The target is a phosphotyrosine protein phosphatase from Eubacteriales.

Target sequence: MKKYDKLIFVDSDDTDRAPMASAIMQKKYLLSPLKVCSRGLVVLFPEPVNQKAEAVLVSNGLTAKEHAATQLSQEDISGKVLLLTMEEAQKEKIRTGYTNALNVYTIAEYTGVSEDVAPLYGAPLSAYGKCYETLEALINRLVIQLNEEELKK

Starting minibinder sequence: PSPVEQIEAELGRRGSPRARELMRETREYLANKSEAAKTVLDLVLRLDPEGIEELMELFYELMRRDQQ

Predicted starting complex, target first:
């Protein structure tokens, strides 16, 4: 029985952390495949992925060049959608601003890690590289956890 | 060692005869799908022998569906 059919990574503006996480996750192997995308809490324009984020993705054999920042909407939320935020405050904004958001967690919380993913606004390229490494480590844990859940009877 | 070699080693230590048989059937497929091999390895390292057999049964079925 499939617990989730979609995974959405959520950040404030859907231009760096969330699209990087989505690109990483889309390359992972799941025993029960999920649709994967990213969304922003406040999106004024459908901006492309941040240039530094794309550079880091490309250096790792990935890309988000087709990405356009997209507002999280009520239609995105259902009982089969897993929402993973970068930070605790974003989780709380979803819980107070949307209905039926029962599967909302920080990615750190969901994977059993103590620290959330640090914001990147105004950061140098090296910080984007470190963020990529953090996200990949968290996503490797997420993949294990989702696959273990699939194996439950 | 490669993910496939690590899976084989772990199944040699802890795998049931059935799990080892299923590994022989899936080895070439895993050798050609690096992310699947990494996933199977990560799970094999975390599961008990019963869980490993269930994983290998499920993966064998997923492989068969993919090849049709």
């Amino acid at each position: 029985m499939k617990k989730y059919d979609k995974l959405i990574f959520v950040d404030s503006d859907d231009t760096d952390r969330a699209p990087m996480a989505s690109a990483i996750m889309q390359k992972k192997y799941l025993l029960s495949p999920l649709k994967v995308c990213s969304r922003g809490l406040v999106v004024l324009f459908p901006e492309p992925v941040n240039q530094k984020a794309e550079a880091v993705l490309v250096s790792n054999g990935l890309t988000a060049k087709e990405h356009a920042a997209t507002q999280l909407s009520q239609e995105d939320i259902s009982g089969k959608v897993l929402l993973l935020t970068m930070e605790e405050a974003q989780k709380e904004k979803i819980r107070t601003g949307y209905t039926n958001a029962l599967n909302v967690y920080t990615i750190a919380e969901y994977t059993g890690v103590s620290e959330d993913v640090a914001p990147l606004y105004g950061a140098p390229l090296s910080a984007y590289g470190k963020c990529y490494e953090t996200l990949e480590a968290l996503i490797n844990r997420l993949v294990i956890q989702l696959n273990e859940e699939e194996l439950k009877k | 060692p490669s993910p496939v070699e690590q899976i084989e080693a772990e199944l040699g230590r802890r795998g049931s005869p059935r799990a080892r048989e299923l590994m022989r059937e899936t080895r070439e497929y895993l050798a050609n799908k690096s992310e699947a091999a990494k996933t199977v390895l990560d799970l094999v390292l975390r599961l008990d022998p019963e869980g490993i057999e269930e994983l290998m049964e499920l993966f064998y079925e997923l492989m068969r569906r993919d090849q049709q």

All structures and binding effects described here are computed, and none has been measured.

## Round 1: position 55

Leu55Val shortens a side chain in helix 4 of the binder. The parent, here the starting design, cannot be placed reliably on the target, so the partners of Leu55 are unknown. The variant is predicted to associate less readily and is dropped. Its placement is also uncertain, leaving the loss unexplained.

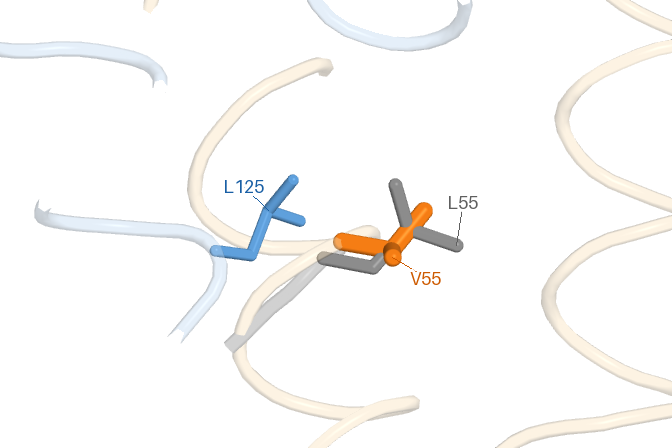
Leu55Val near target Leu125, with the old binder laid onto the new pose, the old side chain in gray, the new one in orange and the target residue in blue. These views use one predicted model apiece and draw its polar contacts as dashes; the text follows the consensus of the predictions, so the two can differ.

## Round 2: position 47

Leu47Trp puts a large aromatic group in the loop between binder helices 3 and 4, where the leucine has no assignable contacts. With this mutation, predicted affinity falls, and the parent is retained. The binding mode remains unresolved, so no structural cause can be given.

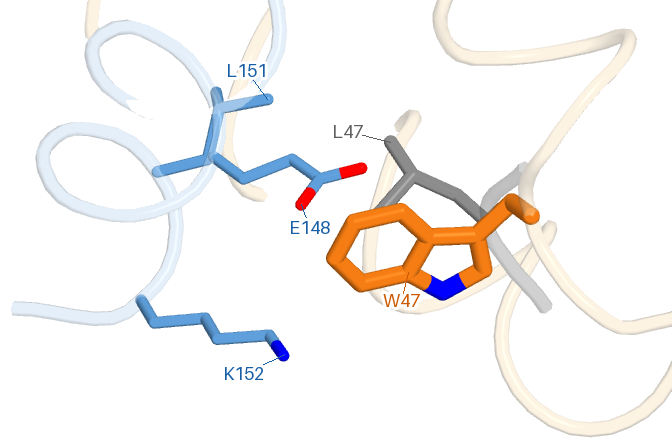
Leu47Trp with target Glu148, Leu151 and Lys152.

## Round 3: positions 35 and 43

Glu35Tyr/Leu43His changes two residues of binder helix 3, neither with known partners. The target is expected to be bound less well than by the parent, and both mutations are discarded. There is again no dependable model of the complex to interpret.

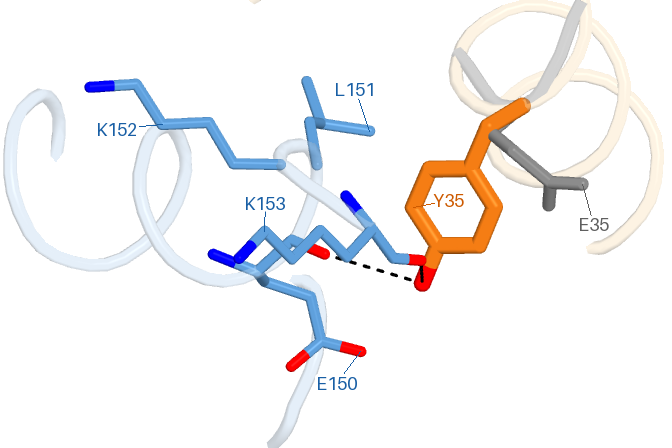
Glu35Tyr with target Glu150, Leu151, Lys152 and Lys153, the old binder overlaid on the new pose.

## Round 4: positions 42 and 58

Asp42Glu/Leu58Arg lengthens an acidic side chain in helix 3 and adds a positive charge to helix 4, at sites whose contacts are undefined. The variant is predicted to associate more readily and becomes the parent.

The binder now adopts a well-defined position. Glu42 rests against target Ile144, while Arg58 lies along target Leu31 and Glu150 and forms a salt bridge with the latter. Arginine plausibly suits this mixed surface through its nonpolar stem and charged tip, although the gain cannot be assigned to either mutation alone.

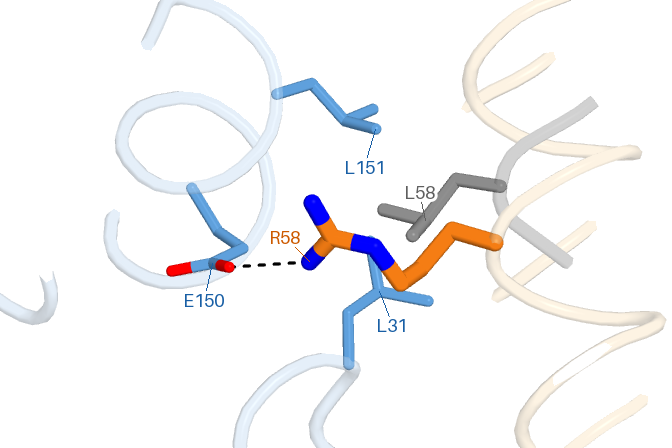
Leu58Arg with target Leu31, Glu150 and Leu151.

## Round 5: positions 43 and 59

Leu43Gln/Phe59Met replaces a helix 3 leucine that contacts target Asn147 and a helix 4 phenylalanine that contacts target Tyr29. Computed affinity falls sharply, and the pair is rejected. The binder no longer settles into a reliable position. Weaker nonpolar packing is a possible cause, but the two effects are not separated.

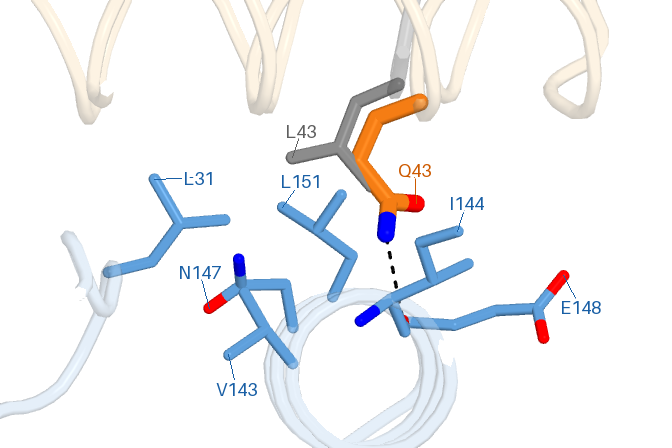
Leu43Gln with target Leu31, Val143, Ile144, Asn147, Glu148 and Leu151.

## Round 6: position 54

Glu54Arg reverses the charge of a helix 4 residue that only grazes target Leu151. The target is predicted to be bound better than by the parent, and the mutation is carried forward. Arg54 makes a hydrogen bond to the backbone of target Leu151. The likely advantage is that arginine reaches farther and can donate to a backbone carbonyl, which glutamate cannot.

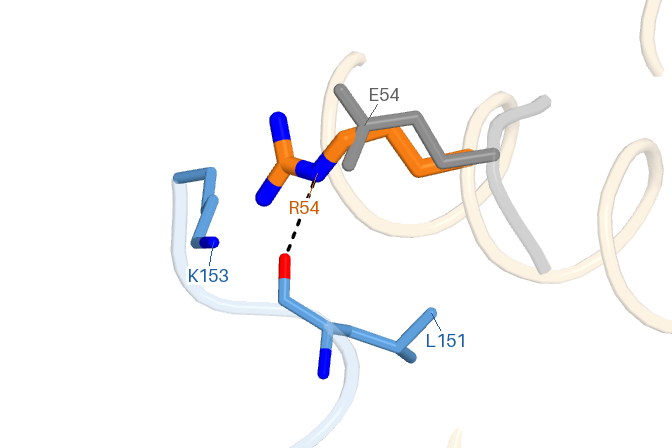
Glu54Arg with target Leu151 and Lys153.

## Round 7: positions 51 and 54

Gly51Phe/Arg54Leu replaces a helix 4 glycine in marginal contact with target Leu151 and the arginine bonded to that residue's backbone. The variant is modelled as associating far less readily and is dropped. Phe51 reaches target Lys152, but Leu54 merely brushes target Leu151. The lost hydrogen bond, the added bulk at position 51 or both may be responsible.

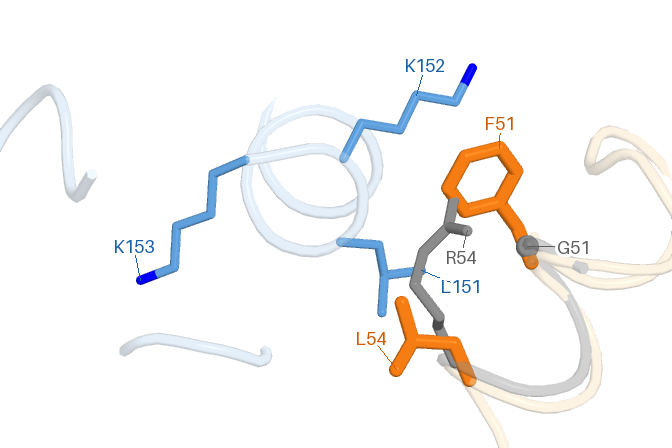
Gly51Phe/Arg54Leu with target Leu151, Lys152 and Lys153.

## Round 8: position 36

Ala36Met enlarges a small helix 3 residue that sits against target Tyr29. Predicted affinity drops steeply, so alanine stays. Met36 meets the same tyrosine and finds no new partner. This suggests that a methyl group already fills the space and that a longer chain hinders the close approach of the helix.

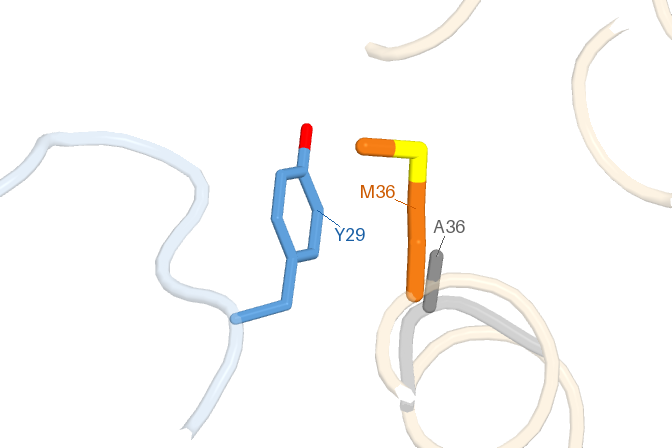
Ala36Met with target Tyr29.

## Round 9: position 59

Phe59Trp expands the helix 4 ring that adjoins target Tyr29. The target is expected to be bound less well, and the parent is unchanged. Trp59 keeps the tyrosine contact, and binder Leu62 now touches that residue too. The contacts alone do not explain the loss, though the larger ring may be harder to accommodate.

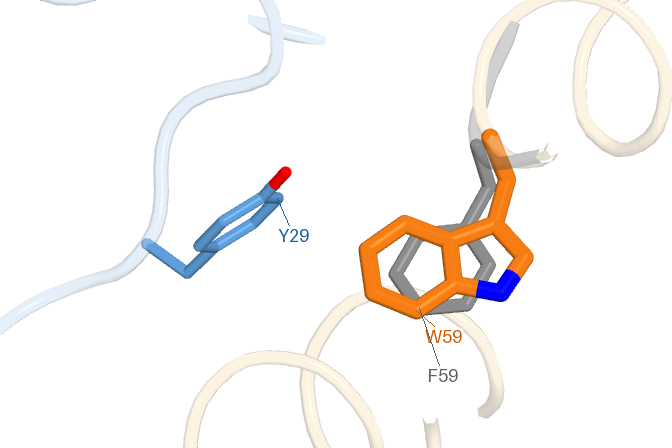
Phe59Trp with target Tyr29.

## Round 10: position 55

Leu55Tyr alters a helix 4 residue that lies against both Leu31 and Leu151 of the target. The variant is predicted to associate much less readily and is rejected. Its position on the target becomes uncertain. Leucine probably fits well among these aliphatic side chains, where a rigid ring with a polar hydroxyl would be difficult to bury.

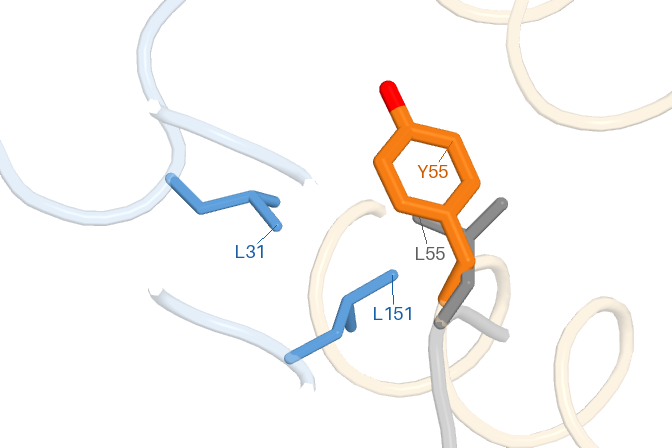
Leu55Tyr with target Leu31 and Leu151.

## Round 11: position 36

Ala36Leu places a branched side chain where the helix 3 alanine meets target Tyr29. Modelled affinity falls sharply, and alanine is again retained. The complex loses its defined geometry. Together with the methionine result, this points to a size limit at position 36 that extra hydrophobicity does not offset.

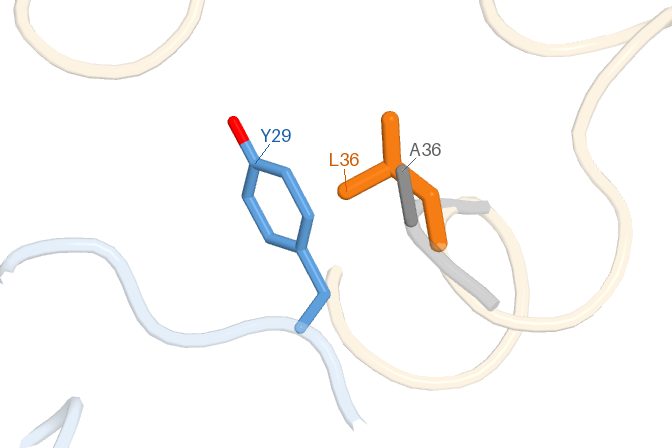
Ala36Leu with target Tyr29.

## Round 12: position 35

Glu35Trp replaces a helix 3 glutamate that lightly touches target Lys27, Lys28 and Tyr29. The target is predicted to be bound far less well, and the mutation is discarded. Trp35 leans on both lysines, and binder Leu62 gains contact with target Tyr29. The added packing apparently fails to make up for removing a negative charge beside a positive patch.

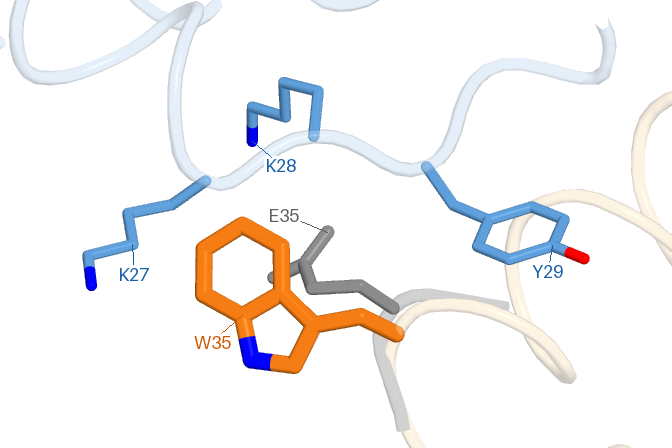
Glu35Trp with target Lys27, Lys28 and Tyr29.

## Round 13: position 62

Leu62Arg substitutes a long, charged side chain for a helix 4 leucine in contact with target Leu31. The variant is predicted to associate far more readily and becomes the parent.

Arg62 lies against target Tyr29 and Pro33 and hydrogen-bonds to the backbone of target Leu30, while binder Phe59 picks up contact with target Leu31. Loops often leave backbone groups free for bonding, and arginine probably benefits by anchoring to one while covering the neighboring side chains.

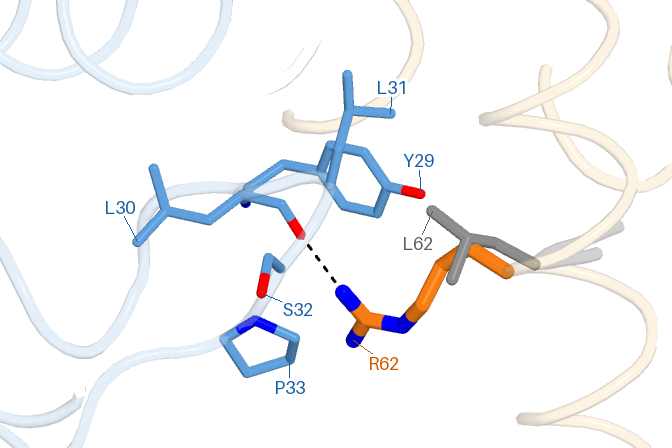
Leu62Arg with target Tyr29, Leu30, Leu31, Ser32 and Pro33.

## Round 14: positions 43 and 62

Leu43Ile/Arg62Val changes the leucine that contacts target Ile144 and Asn147 and the arginine that engages target Tyr29, Leu30 and Pro33. Computed affinity declines steeply, and neither mutation is kept. Ile43 retains only target Asn147, and Val62 touches only target Leu31, with no backbone bond. Both sites lose interactions, so either could contribute to the decline.

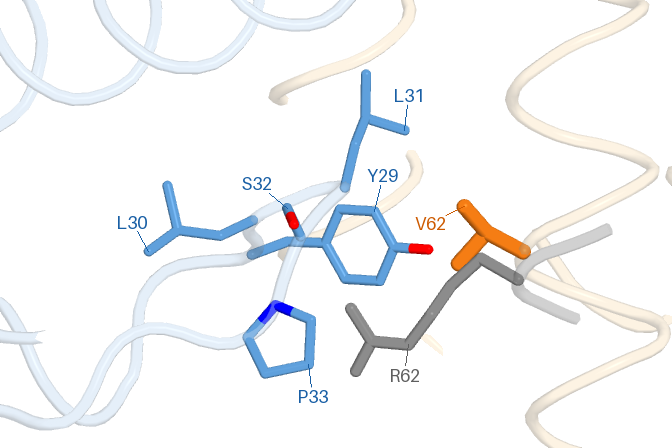
Arg62Val with target Tyr29, Leu30, Leu31, Ser32 and Pro33.

## Round 15: position 59

Phe59Val removes a helix 4 ring that rests on target Tyr29 and Leu31. The target is expected to be bound better than by the parent, and valine is carried forward. Val59 only skims those residues, so direct contact does not account for the gain. Given the loss with tryptophan, a smaller side chain may leave the target loop more room to settle against neighboring binder residues.

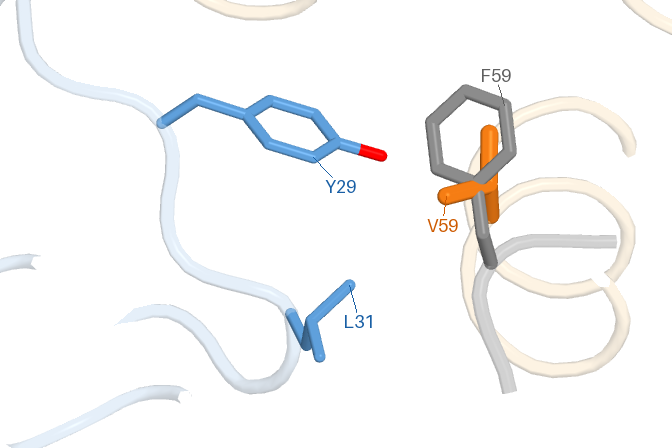
Phe59Val with target Tyr29 and Leu31.

## Round 16: position 42

Glu42Tyr exchanges the helix 3 glutamate beside target Ile144 for an aromatic residue. The variant is predicted to associate less readily and is dropped. Tyr42 still contacts the isoleucine, but binder Arg46 no longer does, while binder Lys33 reaches target Tyr29. The ring may displace Arg46, which lies one helical turn away.

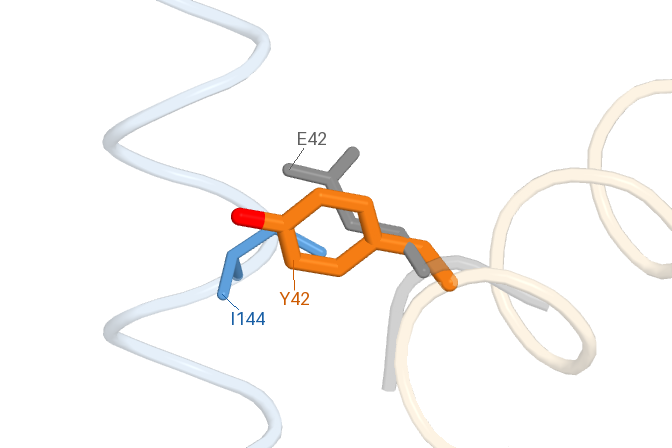
Glu42Tyr with target Ile144.

## Round 17: position 65

Arg65Lys conserves the charge of a residue near the end of helix 4 that has only glancing contact with target Leu31 and Pro33. Predicted affinity stays about where it was, and the parent is retained. Lys65 has no persistent partner on the target, suggesting that the arginine's peripheral contacts contribute little.

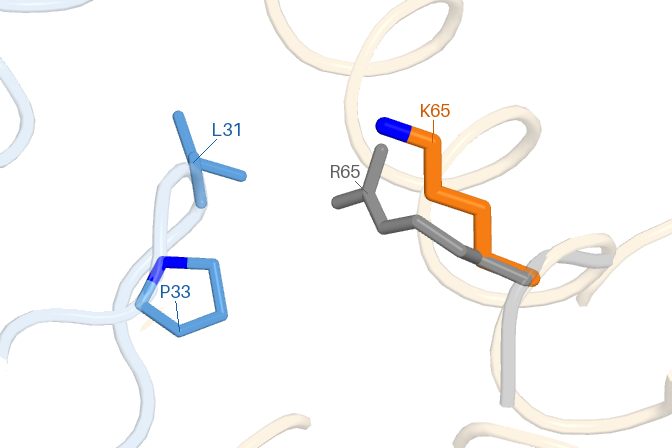
Arg65Lys with target Leu31 and Pro33.

## Round 18: position 62

Arg62Tyr replaces the arginine that contacts target Tyr29 and Pro33 and bonds to the backbone of target Leu30. The target is predicted to be bound much less well, so arginine stays. Tyr62 covers target Tyr29, Leu31 and Pro33 but lacks the hydrogen bond. Because packing persists, the backbone bond, perhaps with the positive charge, is the likeliest source of arginine's advantage.

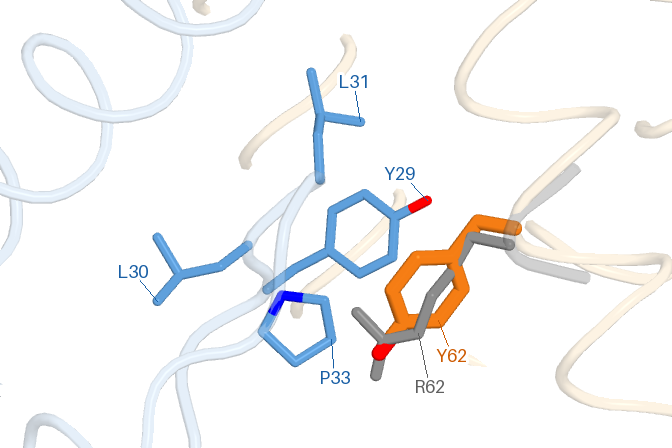
Arg62Tyr with target Tyr29, Leu30, Leu31 and Pro33.

## Round 19: position 43

Leu43Thr puts a shorter, polar residue where the helix 3 leucine meets target Ile144 and Asn147. The variant is modelled as associating far less readily and is rejected. Thr43 makes only faint contact with target Ile144 and Leu151, and binder Glu42 loses its packing against that isoleucine. Leucine's length and nonpolar tip appear to keep helix 3 seated on the target helix.

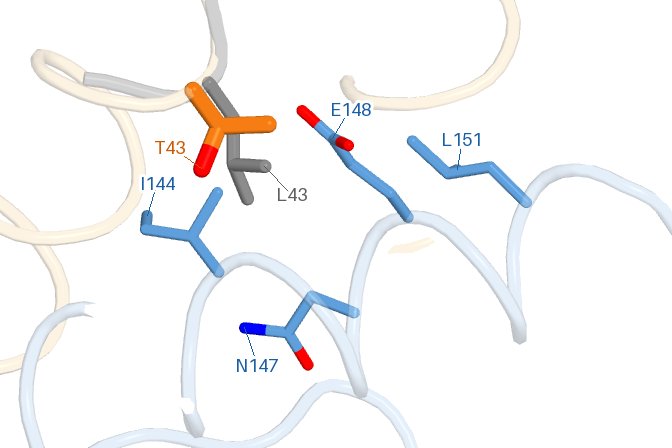
Leu43Thr with target Ile144, Asn147, Glu148 and Leu151.

## Final design and interface preferences

The highest-ranked design is the round 15 variant, Asp42Glu/Glu54Arg/Leu58Arg/Phe59Val/Leu62Arg. It is predicted to bind far better than the starting design, and its interface is modelled with confidence.

Final sequence: PSPVEQIEAELGRRGSPRARELMRETREYLANKSEAAKTVLELVLRLDPEGIERLMERVYERMRRDQQ

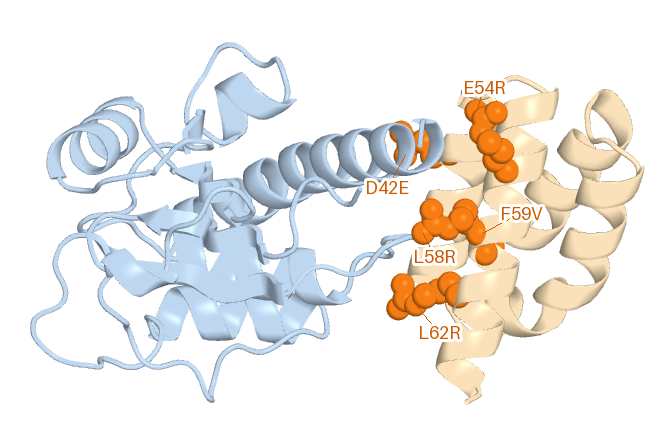
The whole final complex, with the target in pale blue, the binder in pale orange and side chains that differ from the start as orange spheres.

The predictions favor a binder whose helices 3 and 4 span the target's Lys28 to Pro33 loop and its C-terminal helix. At the nonpolar center, they favor leucine at binder position 43, against target Ile144 and Asn147, and at 55, against target Leu31 and Leu151. Beside target Tyr29 they favor small side chains, alanine at 36 and valine at 59. Binder Thr39 and Tyr29 also engage the target tyrosine, by packing and a hydrogen bond respectively, though neither is varied. Binder Glu42 adjoins target Ile144, and binder Leu47 covers target Leu151.

Around this center, the predictions favor long hydrogen-bond donors and complementary charges. Binder Arg62 and Arg54 bond to the target backbone at Leu30 and Leu151, and each is supported by a single mutation, Arg62 most strongly. In the final model, binder Glu35, Arg46 and Arg58 form salt bridges with target Lys28, Glu148 and Glu150, respectively.

The predictions disfavor larger residues at binder position 36, a short polar residue at 43, aromatic replacements at 35, 42, 47, 55 and 62, and a larger ring at 59. On this surface, close fit and well-placed polar groups appear to count for more than added bulk.